Mutations in an antibody Fv directed at a putative Se/S carrier protein-like domain

The target was a putative Se/S carrier protein-like domain-containing protein from Bacillota, possibly one domain of it: MLSCVITFPSVYHAFRAKKILRENGILAELIPVPRELSASCEGLAAQVAEHEVDRAVEVLGAKGIAMLQKGVKLIQAY

The starting binder was an antibody Fv, made of heavy-chain (HC) and light-chain (LC) variable domains: VH: DVKLQESGGGLVQPGGSLKLSCAASGFTFSKYEMSWVRQTPEKRLEWVAYIAADGGETYYPDTVKGRFTISRDNAKNTLYLQMNSLKEDTAMYYCARFDFISYSSNSKDVWGAGTTVTVSS VL: DIQMTQSPSSLSASLGGKVTITCKASQDLYKVVAWYQHKPGKGPRLLIHYASRLQPGIPSRFSGSGSGRDYSFSISNLEPEDIATYYCLQFGESATFGGGTKLEIK

This is the structural model for those sequences.
């Protein structure tokens, strides 16, 4: 299941990232940034499968998408 | 006080060019992504350009891509919109800081009062 | 592109009353929806962000709710200053505003 997250500097980056990952065959869901990763309790992270997270980061990087945290494993997968 | 003030609007012929400016004050301009938004004569609001805080990324809708260029000078706290090949672009143009894009829950959006661009033959 | 369908396009209500405006998106917006008030001669004013979070300084008679593709915005205890056009906004691949709702108070 989806168990790793990628975080972004803005909402715009998160939405664009989901589109790019889908176009590259990588399943991603946008979730609220987990509290341990964001002081503001707002924002979106892309949740991806652990086995795809390295590829997801590579694809987003090649497209110039800024990322903050590049594949943090969730303690509780939802 | 946090303020945005647009200037540079006016009457222009189809195919012409115009450059808008937006002066920012009261906040650290270089920390914020910026946008231009226009209100058409039909009273629709349309986003027309986005620029990242450091100027490294820009994005445009297809309706203006290739004709409009957003830029910023962080040393002068100024945002710009170069508009070329003008056609159905008559609108009130607003400079905007969208705080929810930056994930700030307690910050305010900032908008100017707008500057009018009229494309008339 | 994400489509935003805002309803109604106009409405009229009495002082002290309540109105509700809706926006429906073509895809899940994950609550990243803002509501704006726009009066002639001024820039748009952000009222609500993240579907339901009231901006500082905005009266509590304004409210928002929703999730997924369906979002709503309400004004209770209508006052004369509420005469304006209201817009929802989503921010996906590109920002998209709803078509607007012109509010009149009779």
């Amino acid at each position: 299941m989806l168990s790793c997250v990628i975080t972004f500097p803005s909402v715009y980056h998160a939405f664009r990232a989901k589109k790019i990952l889908r176009e590259n065959g990588i399943l991603a869901e946008l979730i609220p940034v987990p509290r341990e990763l964001s002081a503001s309790c707002e924002g979106l992270a892309a949740q991806v499968a652990e086995h795809e997270v390295d590829r997801a980061v590579e694809v987003l990087g090649a497209k110039g998408i800024a990322m903050l945290q590049k594949g943090v494993k969730l303690i509780q997968a939802y | 006080d946090v303020k945005l003030q647009e200037s540079g609007g006016g009457l222009v012929q189809p195919g012409g060019s115009l450059k808008l400016s937006c002066a920012a004050s009261g906040f650290t301009f270089s920390k914020y992504e910026m946008s231009w938004v226009r209100q058409t004569p039909e009273k629709r609001l349309e986003w027309v350009a986005y620029i990242a805080a450091d100027g490294g990324e820009t994005y445009y809708p297809d309706t203006v891509k290739g004709r409009f260029t957003i830029s910023r000078d962080n040393a002068k706290n100024t945002l710009y919109l170069q508009m070329n090949s003008l056609k159905e672009d008559t609108a009130m143009y607003y400079c905007a800081r969208f705080d929810f894009i930056s994930y700030s829950s307690n910050s305010k959006d900032v908008w100017g009062a707008g500057t009018t661009v009229t494309v008339s033959s | 592109d994400i489509q935003m369908t805002q309803s109604p396009s106009s409405l009229s209500a009495s002082l002290g009353g309540k109105v509700t405006i809706t926006c429906k998106a073509s895809q899940d917006l994950y609550k990243v929806v803002a509501w704006y008030q726009h009066k002639p001669g001024k820039g748009p004013r952000l009222l609500i962000h993240y579907a339901s979070r009231l901006q500082p300084g905005i009266p509590s008679r304004f409210s928002g709710s929703g999730s997924g593709r369906d979002y709503s915005f309400s004004i209770s205890n209508l006052e004369p200053e509420d005469i304006a056009t209201y817009y929802c906004l989503q921010f996906g691949e590109s920002a998209t505003f709803g078509g607007g709702t012109k509010l009149e108070i009779k």

All structures and binding effects described here were computed, and none was measured experimentally. Numbering is sequential along each chain, rather than by an antibody scheme. Binder positions carry HC or LC, and numbered residues without a prefix belong to the target.

The site combined a helical face bearing Val11, Tyr12, Phe15 and Arg16, the strand residues Leu30 and Leu44, and loops around Ser10 and Glu42. Initially, CDR-H3 lay against the loops, CDR-H2 met Tyr12, His13 and Arg16, and the light chain covered Val11, Phe15 and both leucines. Each candidate was built from and compared with the template, meaning the best design at that point.

1. The first candidate combined HC Tyr50 to Leu, HC Ser102 to Leu and HC Tyr103 to Asp. Only HC Tyr103 had steady contacts, hydrogen bonding to the Ser10 and Val11 backbone and lying against those residues, Glu42 and Gly43. The set was computed to be unfavorable. No reliable pose emerged, although placing a carboxylate near Glu42 may have contributed.

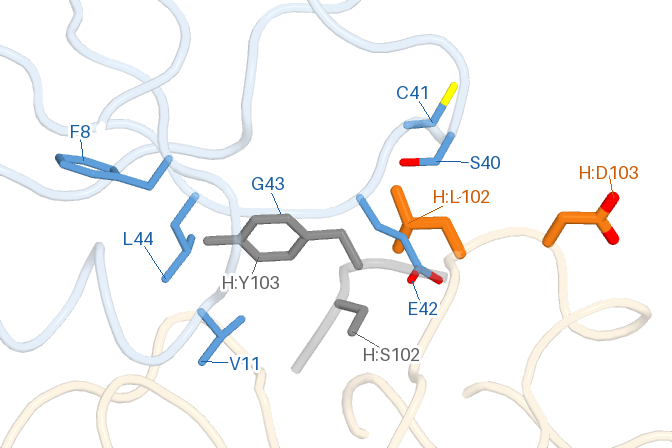
HC Tyr103 to Asp and HC Ser102 to Leu are overlaid on the earlier pose near Val11, Glu42 and Gly43, with old side chains gray, new ones orange and target residues blue. These views use one predicted model apiece and draw its polar contacts as dashes; the text goes by what most predictions agree on, which may be fewer bonds.

2. HC Tyr59 to Arg was paired with LC Tyr30 to Lys. The first tyrosine had contacted Tyr12 and Arg16, and the second Phe15, Leu30 and Leu44. The calculation strongly disfavored the pair and could not place the binder with confidence. Flexible cations were probably poor substitutes for rings beside Arg16 and a hydrophobic patch.

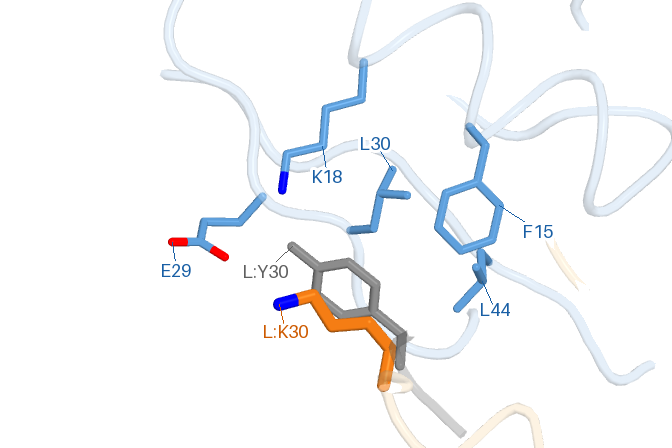
LC Tyr30 to Lys is shown with Phe15, Lys18, Leu30 and Leu44.

3. HC Phe100 to His, LC Tyr30 to Met and LC Phe91 to Tyr altered three aromatic residues. HC Phe100 had grazed Val11, LC Phe91 had rested on it, and LC Tyr30 had covered the Phe15 patch. This candidate was predicted to be harmful. Its pose was too uncertain to reveal a cause.

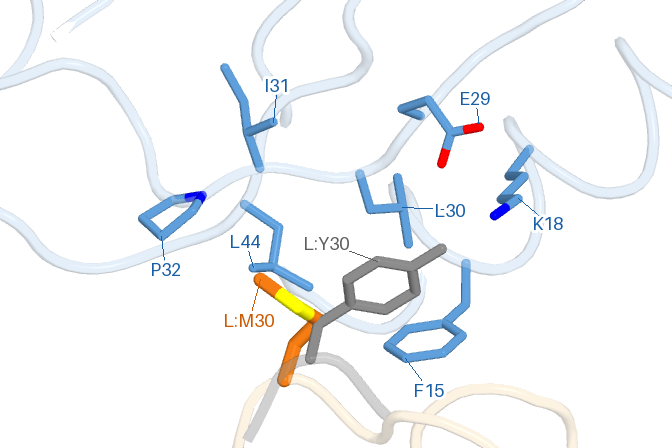
LC Tyr30 to Met is shown with Phe15, Leu30, Pro32 and Leu44.

4. HC Phe100 to Arg and LC Leu29 to Met replaced residues that only brushed Val11 and Phe15, respectively. The pair was computed to be favorable and entered the template. The methionine settled against Phe15, while the arginine lightly touched Val11 and Tyr12. The longer reach of methionine offered a plausible explanation, though neither mutation was tested alone.

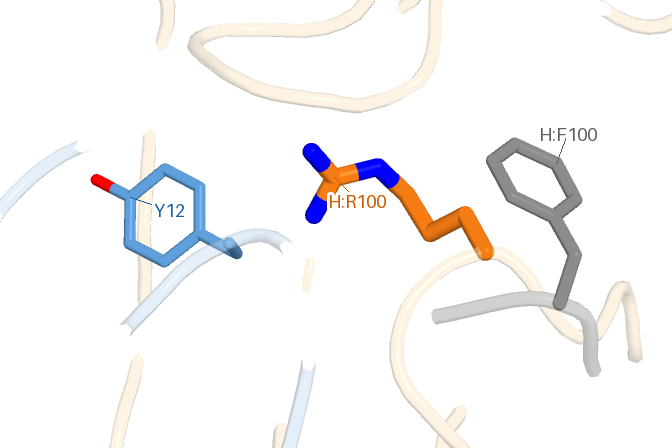
HC Phe100 to Arg is shown beside Tyr12.

5. This candidate carried HC Tyr103 to Ser, LC Met29 to Leu and LC Glu93 to Asp. The tyrosine now lay against both loops and bonded to the backbone of Phe8, Ser10 and Leu44. Both LC residues touched Phe15, and the glutamate formed a salt bridge with Lys19. The mutations were predicted to be harmless but brought no gain, so the template stayed. The serine barely reached Glu42, the leucine only grazed Phe15, and the aspartate kept Phe15 without the salt bridge. The contacts did not explain why these losses cost so little.

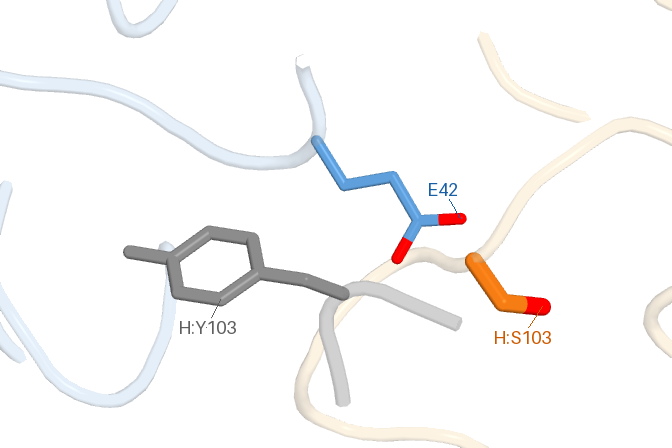
HC Tyr103 to Ser is shown near Glu42, with the old binder overlaid on the new pose.

6. HC Ile101 to Met accompanied HC Tyr103 to Ile. The old isoleucine had touched Ser10 and Tyr12, and the tyrosine Pro9, Ser10, Glu42 and Gly43. Favored by the calculation, this candidate became the template. HC Met101 kept Ser10, while HC Ile103 lay against Pro32, Glu42 and Leu44. Backbone-to-backbone hydrogen bonds joined HC Ile103 to Glu42 and HC Arg100 to Val11, and LC Tyr30 gained a bond to Lys18 while leaving Phe15. The branched aliphatic side chain may have seated CDR-H3 better on the hydrophobic strand surface.

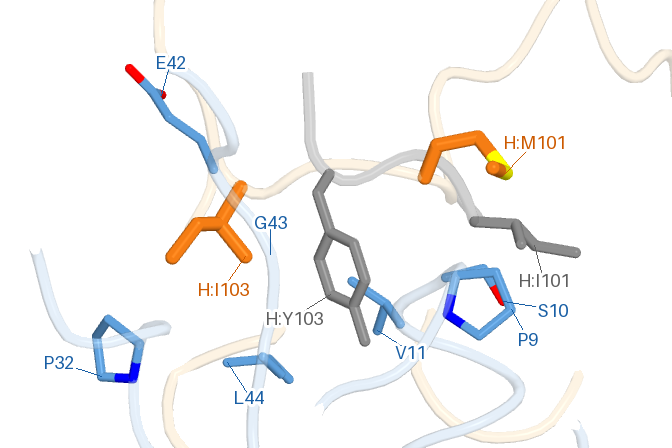
HC Tyr103 to Ile and HC Ile101 to Met are shown with Ser10, Pro32, Glu42 and Leu44, with the old binder overlaid on the new pose.

7. HC Ser102 to Ala was combined with LC Tyr30 to Asp. The serine had bonded to the Glu42 backbone, while the tyrosine had bonded to Lys18 and Glu29 and touched Leu30. The result was computed to be very unfavorable. Alanine still touched Glu42, and aspartate formed a salt bridge with Lys18. That charge pair apparently could not repay the loss of a ring and the earlier hydrogen bonds.

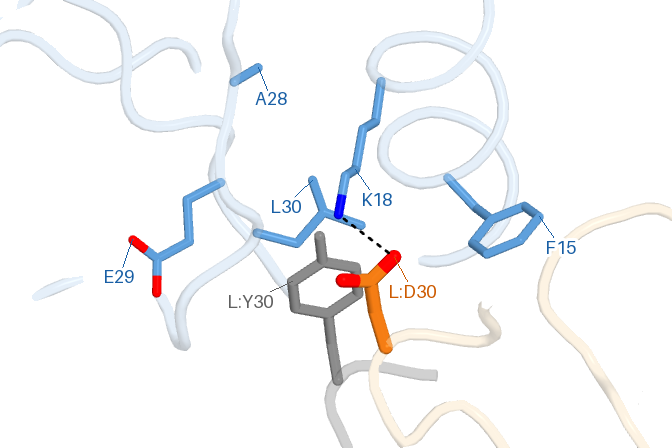
LC Tyr30 to Asp is shown with Lys18, Glu29 and Leu30.

8. HC Arg100 to Gly came with LC Gly92 to Thr. The arginine had rested on Tyr12 and bonded to Val11 through its backbone, and the glycine had skimmed Val11, Tyr12 and Phe15. The pair was predicted to be very harmful. No dependable pose was found, leaving a looser CDR-H3 or crowding by threonine as conjectures.

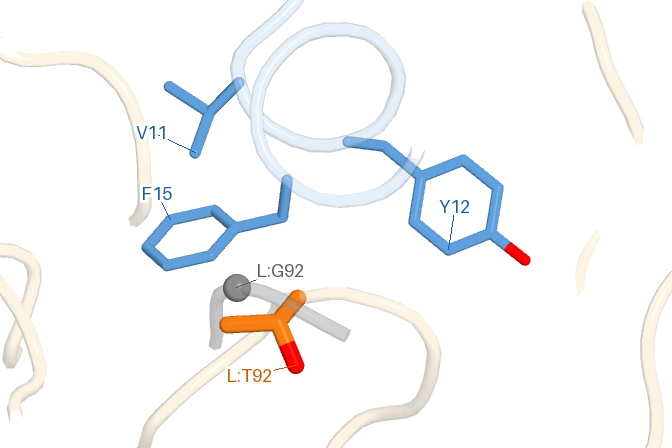
LC Gly92 to Thr is shown with Val11, Tyr12 and Phe15.

9. LC Met29 to Leu, LC Gly92 to Thr and LC Ser94 to Gln were made together. The methionine had pressed on Phe15, the glycine had skimmed the helix, and the serine had no steady partner. The calculation disfavored the set. Threonine met Phe15, leucine only brushed it, glutamine found no partner, and LC Glu93 lost its bridge to Lys19. Added bulk at LC position 92 may have disturbed CDR-L3.

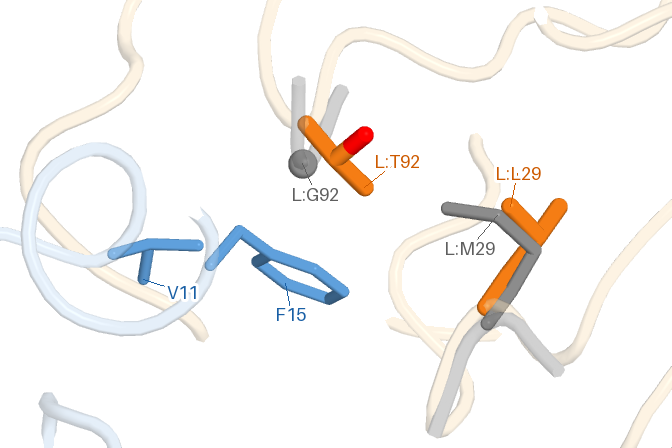
LC Gly92 to Thr and LC Met29 to Leu are shown with Val11 and Phe15.

10. HC Arg100 to Gln changed the residue engaging Val11 and Tyr12, and HC Ser105 to Ala changed one with no lasting contact. The pair was computed to be neutral and was not retained. Neither new residue engaged the target, but HC Met101 reached Tyr12 and HC Ile103 reached Gly43. These neighbors may have compensated, suggesting that the arginine was dispensable.

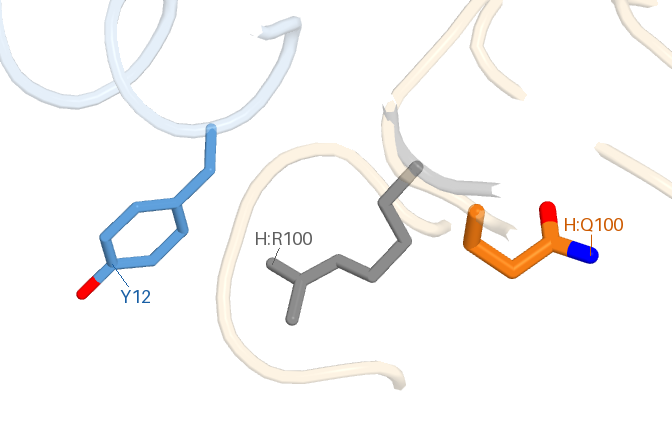
HC Arg100 to Gln is shown beside Tyr12.

11. CDR-L3 received LC Phe91 to Trp, LC Glu93 to Leu and LC Ser94 to Glu. The phenylalanine had only grazed Val11, the old glutamate had paired with Lys19, and the serine had no stable contact. The set was predicted to be helpful and became part of the template. Tryptophan rested on Val11, leucine lay against Phe15 and Arg16, and the new glutamate hydrogen bonded to Tyr12. LC Tyr30 also regained Phe15. Fuller coverage of the helix probably outweighed the lost salt bridge, although the individual contributions were unresolved.

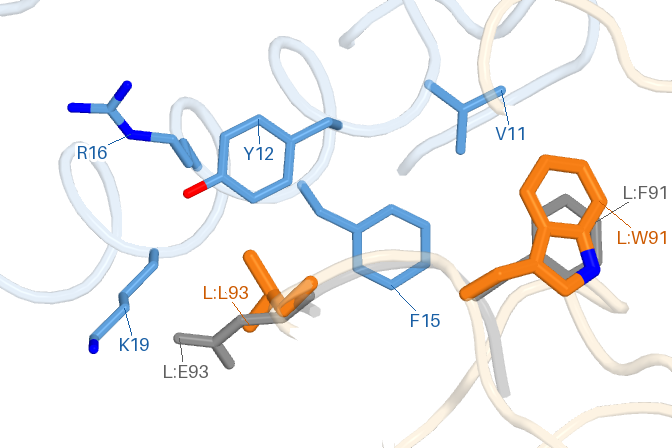
LC Glu93 to Leu and LC Phe91 to Trp are shown with Val11, Phe15, Arg16 and Lys19.

12. HC Arg100 to Phe and HC Ile103 to Tyr restored starting residues, alongside LC Gln55 to Glu. The arginine had engaged Val11 and Tyr12, the isoleucine Pro32, Glu42 and Leu44, and the glutamine nothing steadily. This candidate was strongly disfavored by the calculation. Tyrosine made extensive contacts around Ser10 but missed Pro32, and the CDR-H3 bonds to the Val11 and Glu42 backbone disappeared. How the loop sat seemed to matter more than how much it touched.

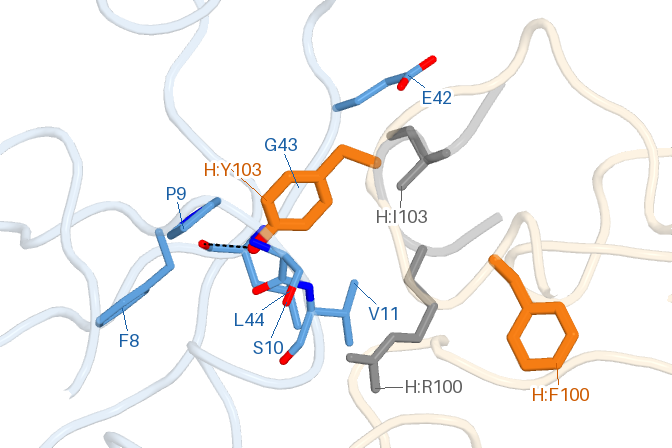
HC Ile103 to Tyr and HC Arg100 to Phe are shown with Ser10, Val11, Glu42 and Leu44, with the old binder overlaid on the new pose.

13. HC Ile103 to Val shortened the side chain on Pro32, Glu42 and Leu44, while LC Asp28 to Glu lengthened one near the like-charged Glu29. Together they were computed to be unfavorable. Valine kept the backbone bond and Leu44 but lost Pro32, and glutamate brushed Phe15. The extra carbon of isoleucine may have been needed to reach Pro32.

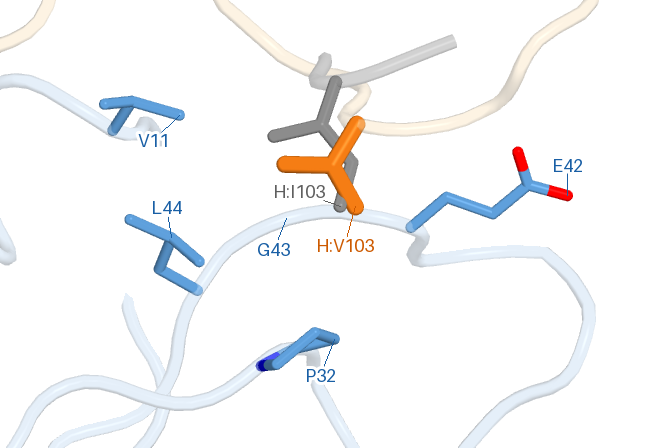
HC Ile103 to Val is shown with Pro32, Glu42 and Leu44.

14. LC Val32 to Tyr was joined by LC Tyr50 to Asn. The valine had sat against Val11 and Phe15, and the old tyrosine had lightly touched Pro32 and Leu44. The mutations were predicted to be very harmful. The new tyrosine met Val11 and Leu44 and bonded to the Gly43 backbone, while asparagine made no steady contact. CDR-H3 lost Pro32 and hydrogen bonds to Val11 and Glu42, suggesting that the larger ring competed with it for space.

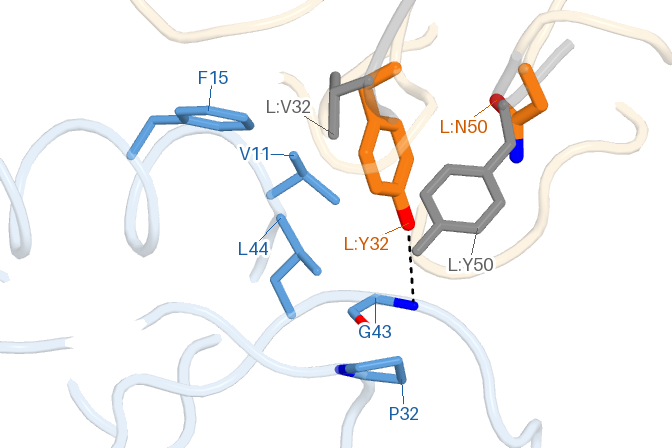
LC Val32 to Tyr and LC Tyr50 to Asn are shown with Val11, Pro32, Gly43 and Leu44.

15. HC Met101 to Ile was paired with LC Trp91 to His. The methionine by then only skimmed Pro9, Ser10, Val11 and Glu42, whereas the tryptophan rested on Val11. The calculation disfavored this candidate. Isoleucine contacted Ser10, histidine scarcely reached Val11, and HC Ser102 lost its bond to Glu42. Either the smaller, more polar ring or an altered CDR-H3 could have been responsible.

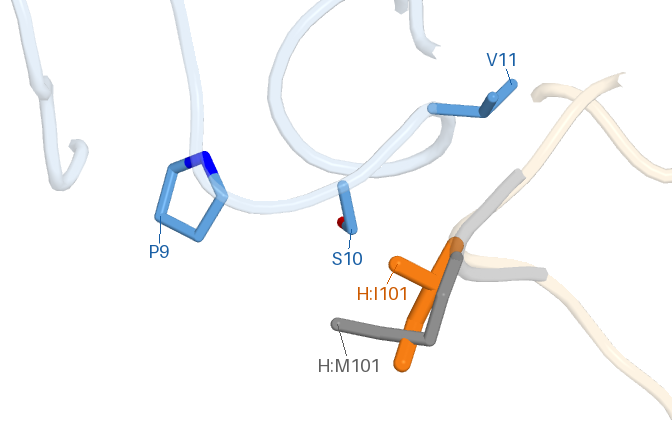
HC Met101 to Ile is shown with Pro9, Ser10 and Val11.

16. HC Tyr59 to Asp and HC Arg100 to Ile replaced residues lying on Tyr12, and LC Leu93 to Tyr replaced one on Phe15 and Arg16. The combination was computed to be highly unfavorable. Aspartate bonded to Tyr12, the new tyrosine spanned Tyr12, Phe15 and Arg16, and isoleucine found no steady partner. LC Trp91 lost Val11, and CDR-H3 lost its bonds to the Glu42 backbone, so rearrangement around Tyr12 may have unsettled the wider interface.

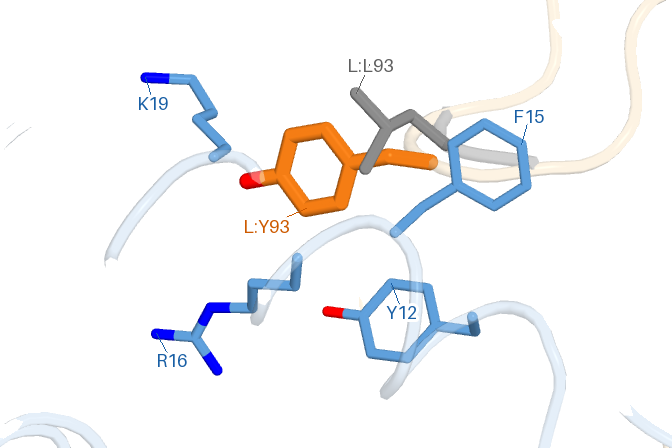
LC Leu93 to Tyr is shown with Tyr12, Phe15 and Arg16.

17. HC Arg100 to Trp accompanied LC Tyr30 to Phe. The arginine had engaged Val11 and Tyr12, while the tyrosine had covered Phe15, Lys18 and Leu30 and bonded to Lys18 and Glu29. The pair was predicted to be very harmful and yielded no trustworthy pose. The missing hydroxyl and the bulky indole were both possible causes.

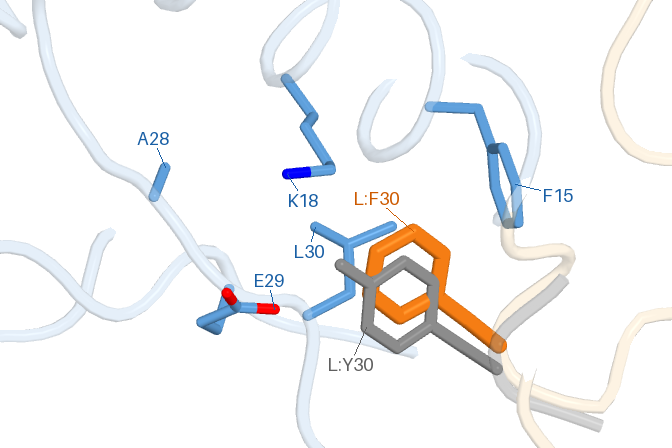
LC Tyr30 to Phe is overlaid on the earlier pose near Phe15, Lys18 and Glu29.

18. HC Ile103 to Arg and LC Met29 to Ser changed the residue on Pro32, Glu42 and Leu44 and a residue on Phe15, respectively. The calculation strongly disfavored them. The pose shifted, with arginine meeting Pro9 and bonding to the Phe8 and Glu42 backbone, while serine hardly reached Phe15 and HC Tyr59 left Tyr12. Losing nonpolar contacts on both chains probably let the binder slip.

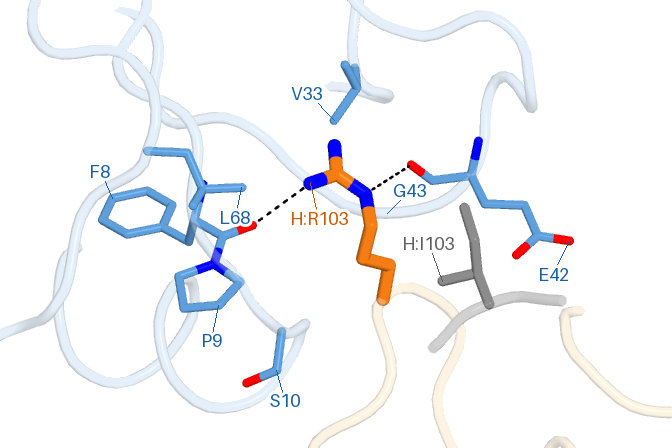
HC Ile103 to Arg is shown with Phe8, Pro9 and Glu42, with the old binder overlaid on the new pose.

The best design overall was candidate 11: VH: DVKLQESGGGLVQPGGSLKLSCAASGFTFSKYEMSWVRQTPEKRLEWVAYIAADGGETYYPDTVKGRFTISRDNAKNTLYLQMNSLKEDTAMYYCARFDRMSISSNSKDVWGAGTTVTVSS VL: DIQMTQSPSSLSASLGGKVTITCKASQDMYKVVAWYQHKPGKGPRLLIHYASRLQPGIPSRFSGSGSGRDYSFSISNLEPEDIATYYCLQWGLEATFGGGTKLEIK

It carried HC Phe100 to Arg, HC Ile101 to Met, HC Tyr103 to Ile, LC Leu29 to Met, LC Phe91 to Trp, LC Glu93 to Leu and LC Ser94 to Glu. It was computed to be far more favorable than the start, and its interface was modeled with moderate confidence.

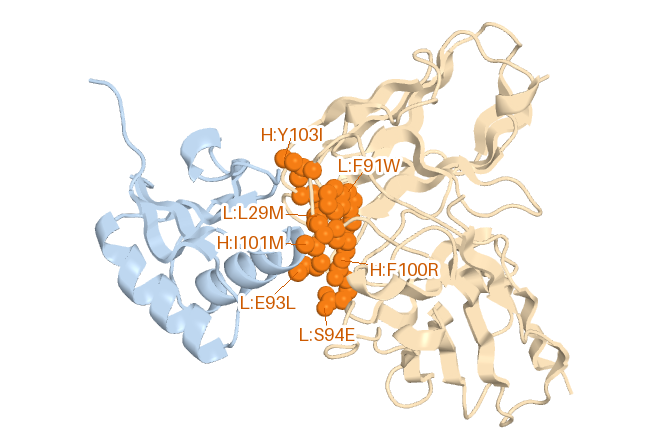
The final complex is shown with the target pale blue, the binder pale orange and the side chains that differ from the start as orange spheres.

The predictions favored nonpolar coverage of Val11, Phe15, Pro32 and Leu44, bordered by hydrogen bonds. On the helix, this meant a large aromatic residue at LC 91, aliphatic reach at LC 29 and LC 93, and a compact valine at LC 32, with HC Tyr59 and LC Glu94 holding Tyr12. LC Tyr30 supplied both a ring for Phe15 and Leu30 and hydrogen bonds to Lys18 and Glu29, and every candidate that replaced it was disfavored. In CDR-H3, the preferred arrangement had HC Ile103 spanning Pro32 and Leu44 and joining HC Ser102 in bonding to the Glu42 backbone. HC 100 accepted arginine or glutamine.

The predictions argued against charged residues at HC 59, HC 103 and LC 30, against added bulk at LC 32 and LC 92, and against new polar contacts gained at the cost of unseating CDR-H3. Because every candidate carried several mutations, these preferences for single positions remain inferences from combinations.